Researcher: This site on the bacterial ribonuclease VapC mixes exposed hydrophobic side chains with acidic groups and an open stretch of loop backbone. A binder has to cover the greasy parts without leaving polar groups buried and unpaired. Ours is a 68-residue helical minibinder.

The target sequence is: MIAVDTNVLVRYLTNDDVEQARKAMTVLAGPDVILLPHTVLLELEWVLRAAYDLPPETIHRSLLQVLGLANVQIEKADDVAKALSWYESGMDFADALHLALATGVDRLLTFDQRFVKAAKAQGLPVQHIPIPSD

The starting binder is: SRMLARLRRLARRLGADEELFQEIFAEFAEKYADYVKDLADDDDVSGNIYVFILFNGFLRKKLKEIRQ

Modeller: All structures and outcomes here come from computation, and none from experiment. Each design makes a substitution in the incumbent, the best binder so far, and is compared with it.

Researcher: Binder Ile53, in helix 4, rests against target Leu67. Tell me if Ile53Leu compromises binding.

Modeller: Yes, predicted binding is severely compromised, and no reliable bound arrangement emerges. Leucine is as large and greasy as isoleucine, so the position of the branch probably matters.

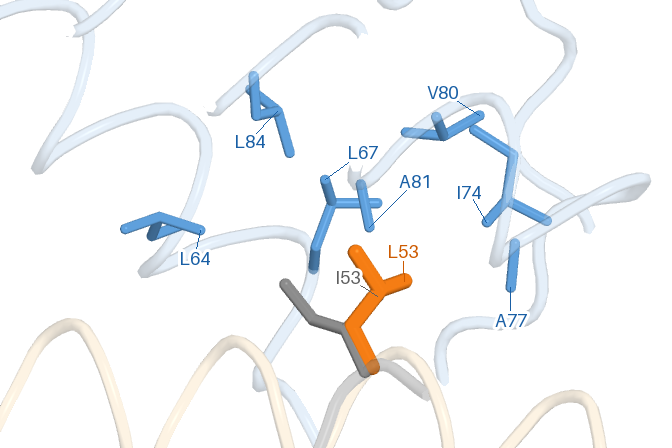
Ile53Leu, with the old side chain gray, the new one orange, and target residues including Leu64, Leu67 and Ile74 blue. These views use one predicted model apiece and draw its polar contacts as dashes; the discussion ignores those that don't recur across predictions.

Researcher: Binder Leu10, in helix 1, touches target Ala70. If we make Leu10Val, do we lose affinity?

Modeller: Yes, predicted affinity falls sharply, and the binder's placement becomes uncertain. Valine may be too short to reach Ala70, and it suits helices less well.

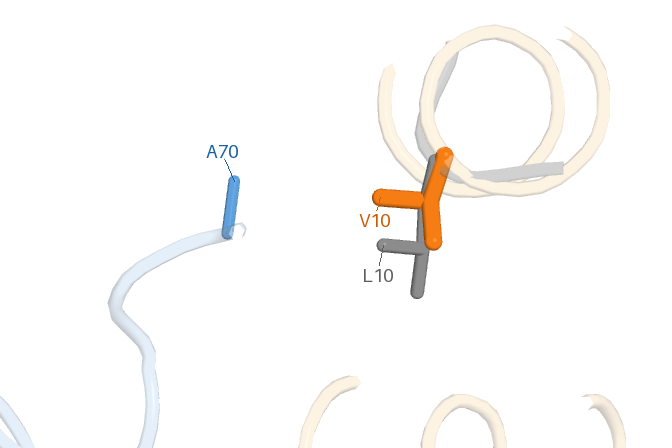
Leu10Val beside target Ala70.

Researcher: Binder Phe52, in helix 4, covers the target loop at Gly68, Leu69 and Ala70. Does Phe52Ile retain less affinity than the incumbent?

Modeller: Yes, it is predicted to retain far less. There is no trustworthy complex to inspect, but a flat ring plausibly lies along this backbone better than a branched chain.

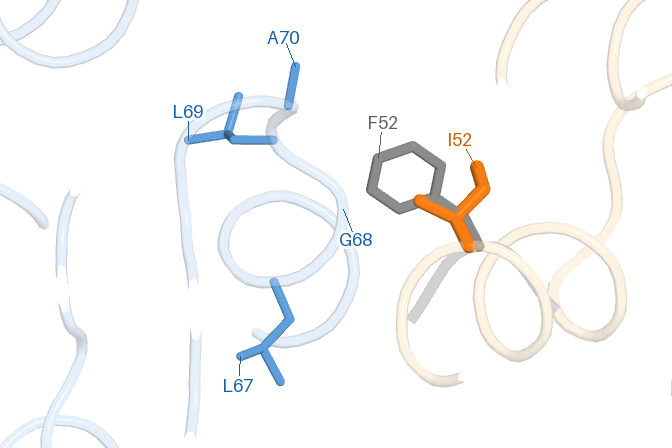
Phe52Ile with target Leu67, Gly68, Leu69 and Ala70.

Researcher: Binder Tyr32, in a loop, grazes target Asp78. I'm tempted to drop Tyr32His. Would that mean missing a better binder?

Modeller: No, predicted binding is about the same, so tyrosine stays. Histidine hydrogen-bonds to Asp78, and binder Lys31 gains a salt bridge to it. The cost of shedding water may cancel those gains.

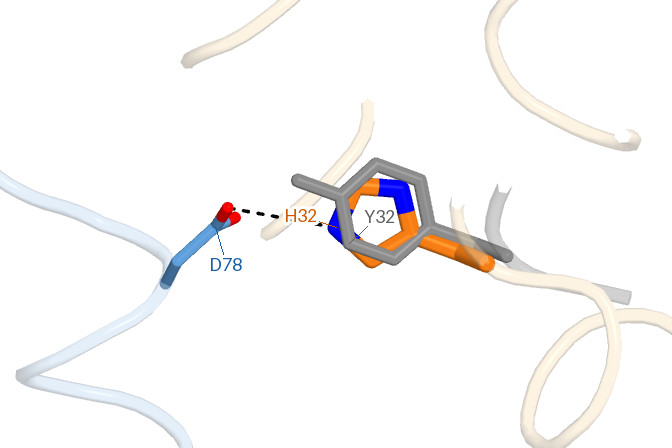
Tyr32His beside target Asp78.

Researcher: Binder Ile49, in helix 4, leans on target Leu64. With Ile49Met, would the binder hold on more firmly?

Modeller: Yes, more firmly in the prediction, and this design becomes the incumbent. Methionine still meets Leu64. Binder Ser46 gains a hydrogen bond to target Glu88, binder Arg13 trades the target's Gly30 backbone for Ala70, and binder Tyr50 loses packing against target His60 and Ala81. The longer, flexible chain may let the interface settle more comfortably.

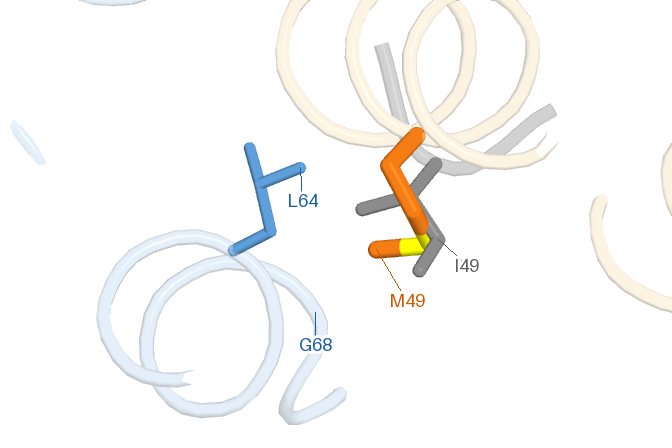
Ile49Met with target Leu64 and Gly68.

Researcher: Binder Tyr35, in helix 3, only brushes target Asp78, Ala81 and Lys82. Frankly, is Tyr35Ser bad news for binding?

Modeller: Yes, predicted binding suffers. Serine makes no lasting target contact, suggesting that even light coverage by the large ring is useful.

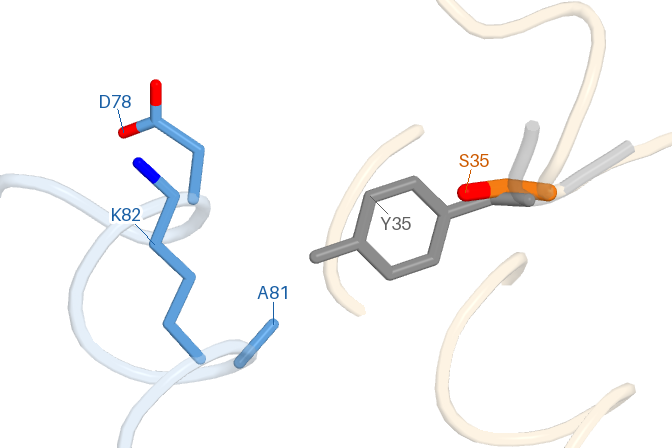
Tyr35Ser with target Asp78, Ala81 and Lys82.

Researcher: In the incumbent, binder Phe52 lies against target Gly68. Tell me if Phe52Tyr compromises binding.

Modeller: No, modelled binding is intact, though no better, so phenylalanine stays. Tyrosine keeps that contact and adds a hydrogen bond to the Gly68 backbone. Given the isoleucine result, the ring seems to be what counts.

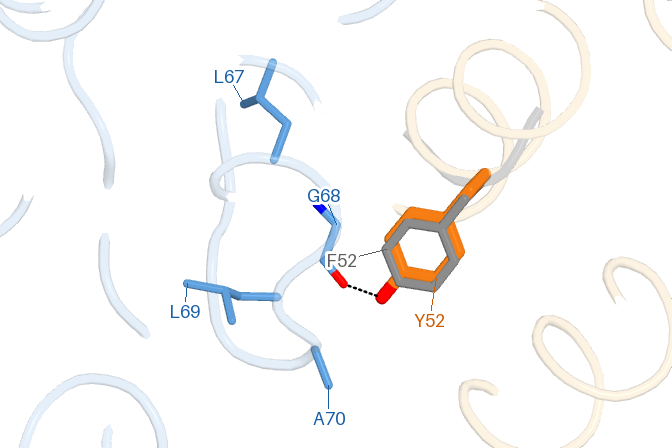
Phe52Tyr with target Leu67, Gly68, Leu69 and Ala70.

Researcher: Binder Asp38, in helix 3, has no persistent contact with the target. If we make Asp38Ala, do we lose affinity?

Modeller: No, we gain predicted affinity, and Ala38 joins Met49 in the incumbent. Alanine makes no steady contact either, so contacts don't explain it. It might stabilize the helix or ease repulsion from the target's acidic groups.

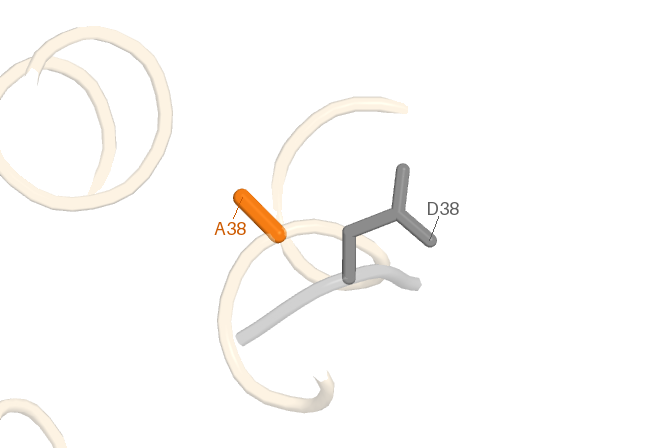
Asp38Ala, with no target residue near enough to draw.

Researcher: Binder Met49 sits against target Leu64. Does Met49Val retain less affinity than the incumbent?

Modeller: Yes, less is predicted. Valine still touches Leu64, but the hydrogen bond from binder Ser46 to target Glu88 disappears, and packing shifts around binder Arg13, Tyr50 and Phe52. Valine and isoleucine both trail methionine, which points to reach or flexibility.

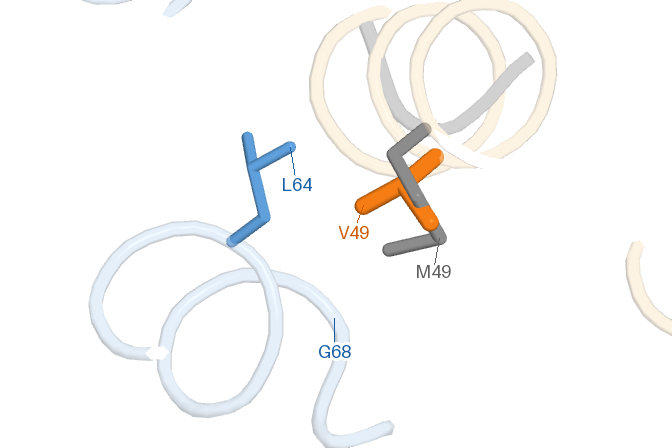
Met49Val with target Leu64 and Gly68.

Researcher: Binder Asn56, in helix 4, hydrogen-bonds to the backbone of target Ala70 and Val72. Would dropping Asn56Asp mean missing a better binder?

Modeller: No, drop it; predicted binding declines steeply. Aspartate bonds to target Gln73 instead. It lacks the amide's hydrogen-bond donor, so it probably cannot satisfy the loop's carbonyls.

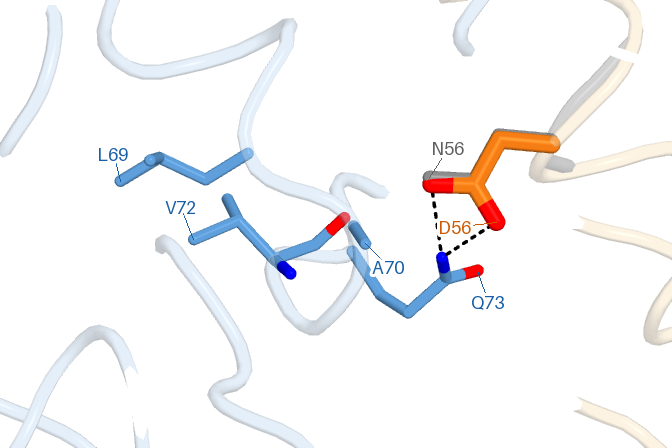
Asn56Asp with target Ala70, Val72 and Gln73.

Researcher: If Asn56Leu replaced that same backbone-binding amide, would the binder hold on more firmly?

Modeller: No, it is expected to hold far less firmly, and it finds no dependable position on the target. Leucine is similar in size but cannot hydrogen-bond through its side chain, so filling the space appears insufficient.

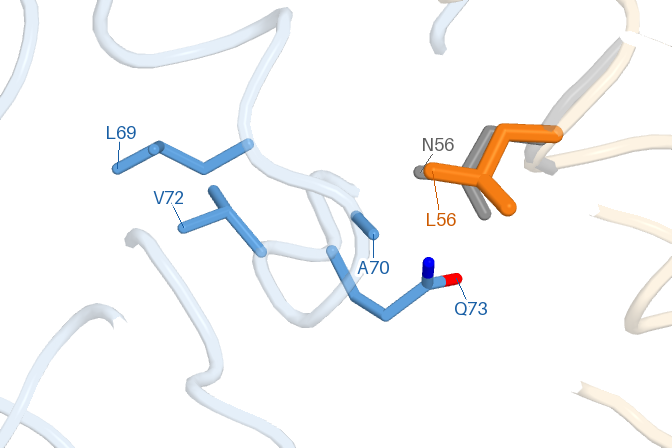
Asn56Leu laid onto the earlier design's pose, with target Ala70, Val72 and Gln73.

Researcher: Binder Ser46, in helix 4, hydrogen-bonds to target Glu88. Is Ser46Asn bad news?

Modeller: No, the prediction is neutral, and serine stays. Asparagine keeps the bond and adds packing against target His60 and Leu64, which apparently brings little.

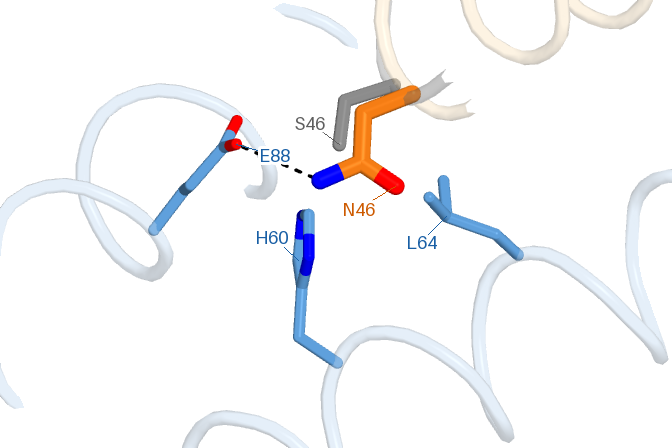
Ser46Asn with target His60, Leu64 and Glu88.

Researcher: Ser46Leu also replaces the hydroxyl that meets target Glu88. Tell me if it compromises binding.

Modeller: Yes, computed binding is compromised. Leucine touches target His60 but loses the Glu88 bond, while binder Arg13 and Tyr50 change contacts. Taken with asparagine, this suggests that a partner for Glu88 matters more than bulk.

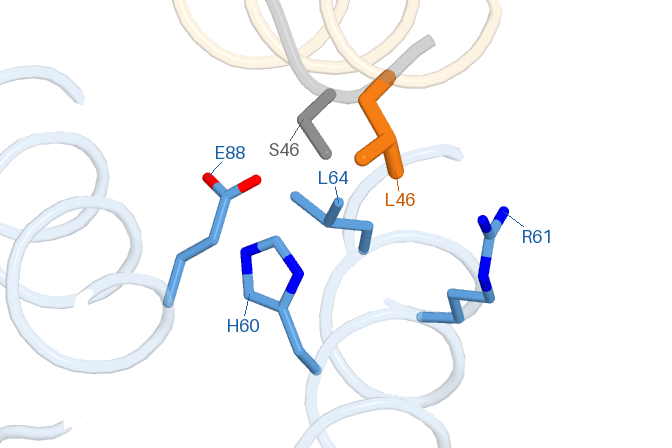
Ser46Leu with target His60, Arg61, Leu64 and Glu88.

Researcher: Binder Tyr35 now rests on target Ala81. If we make Tyr35Val, do we lose affinity?

Modeller: Yes, predicted affinity falls. Like serine, valine keeps no steady hold on the target. Polar or greasy, a short side chain seems unable to span the gap.

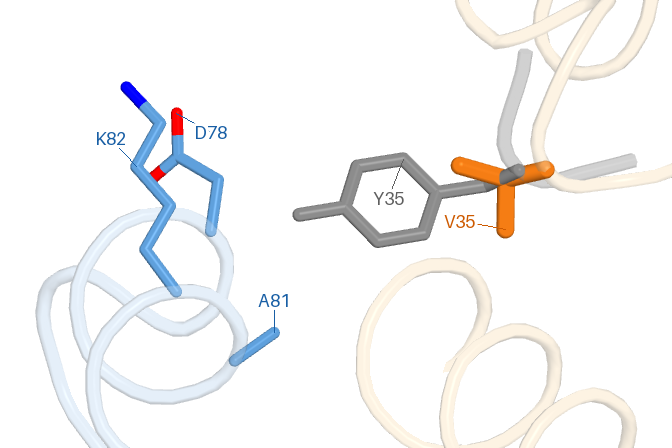
Tyr35Val with target Asp78, Ala81 and Lys82.

Researcher: Binder Gly57, in helix 4, makes no consistent target contact. Does Gly57Ser retain less affinity than the incumbent?

Modeller: No, it is predicted to hold more, and Ser57 is carried forward. Serine just skims target Ala77. That touch may help, as may stiffening the helix by replacing glycine.

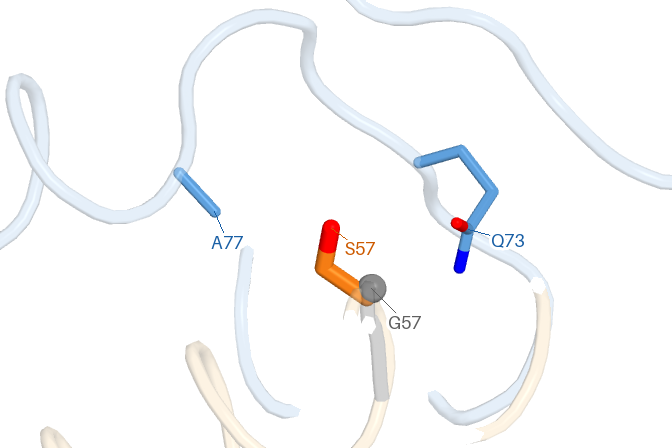
Gly57Ser with target Gln73 and Ala77.

Researcher: Binder Asn56 still bonds to the backbone of target Ala70. If I leave Asn56Ile off the panel, do I miss a better binder?

Modeller: No, predicted binding is far weaker, with no convincing docked structure. Like aspartate and leucine, isoleucine has no side-chain donor, which is the likely common cause.

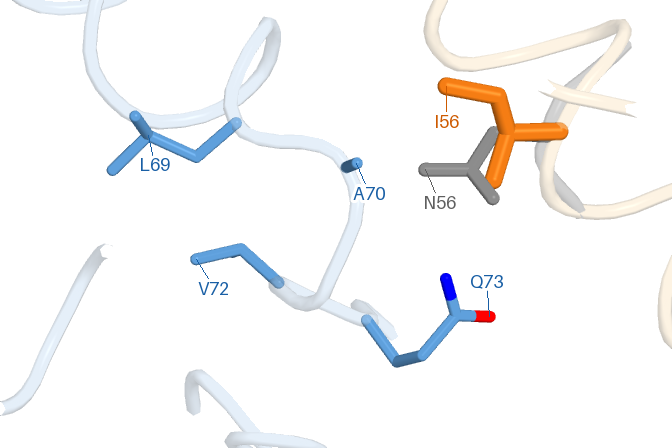
Asn56Ile laid onto the earlier design's pose, with target Ala70, Val72 and Gln73.

Researcher: Binder Phe25, in helix 2, has no regular partner on the target. Would Phe25Tyr hold on more firmly?

Modeller: No, about as firmly as before in the prediction, so phenylalanine stays. Tyrosine finds no steady partner either, presumably leaving the interface undisturbed.

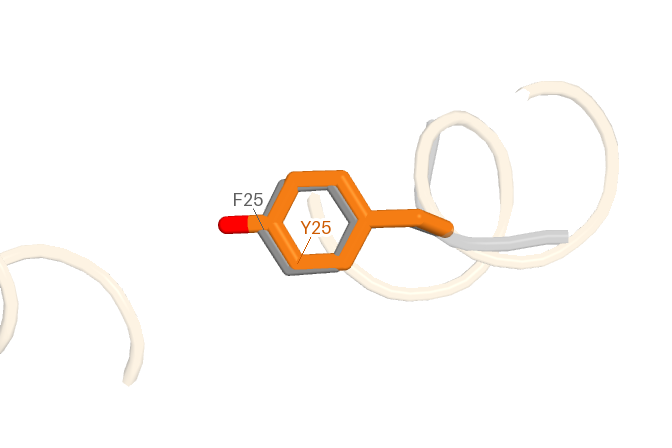
Phe25Tyr, with no target residue near enough to draw.

Researcher: Which design is best overall?

Modeller: The one carrying Ile49Met, Asp38Ala and Gly57Ser. It is predicted to bind far better than the start, and its interface is modelled with confidence.

Its sequence is: SRMLARLRRLARRLGADEELFQEIFAEFAEKYADYVKALADDDDVSGNMYVFILFNSFLRKKLKEIRQ

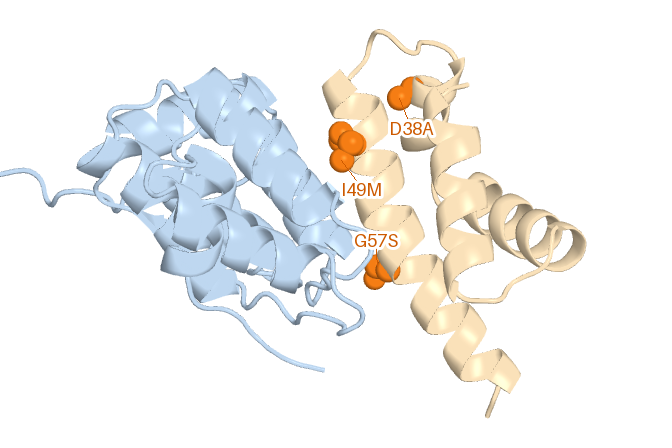
The final complex, with the target pale blue, the binder pale orange, and side chains that differ from the start as orange spheres.

Researcher: So what does this target want from a binder?

Modeller: The predictions favor an interface carried by binder helix 4, with closely fitted hydrophobic side chains: flexible Met49 on target Leu64, Ile53 on target Leu67, and an aromatic ring at position 52 over target Gly68. Binder Leu10 adds cover on target Ala70. They also favor hydrogen-bond donors, with binder Asn56 facing the Ala70 backbone and serine or asparagine at 46 facing target Glu88. Binder Arg6, Tyr50, Leu54 and Arg60 make contacts too, but no substitution tests them.

Around the binder's edge, the predictions prefer tyrosine at 35, alanine over aspartate at 38, and serine over glycine at 57. They argue against shortening positions 10, 35 or 49, moving the branch at 53, removing the ring at 52, or giving up the donor at 46 or, especially, 56.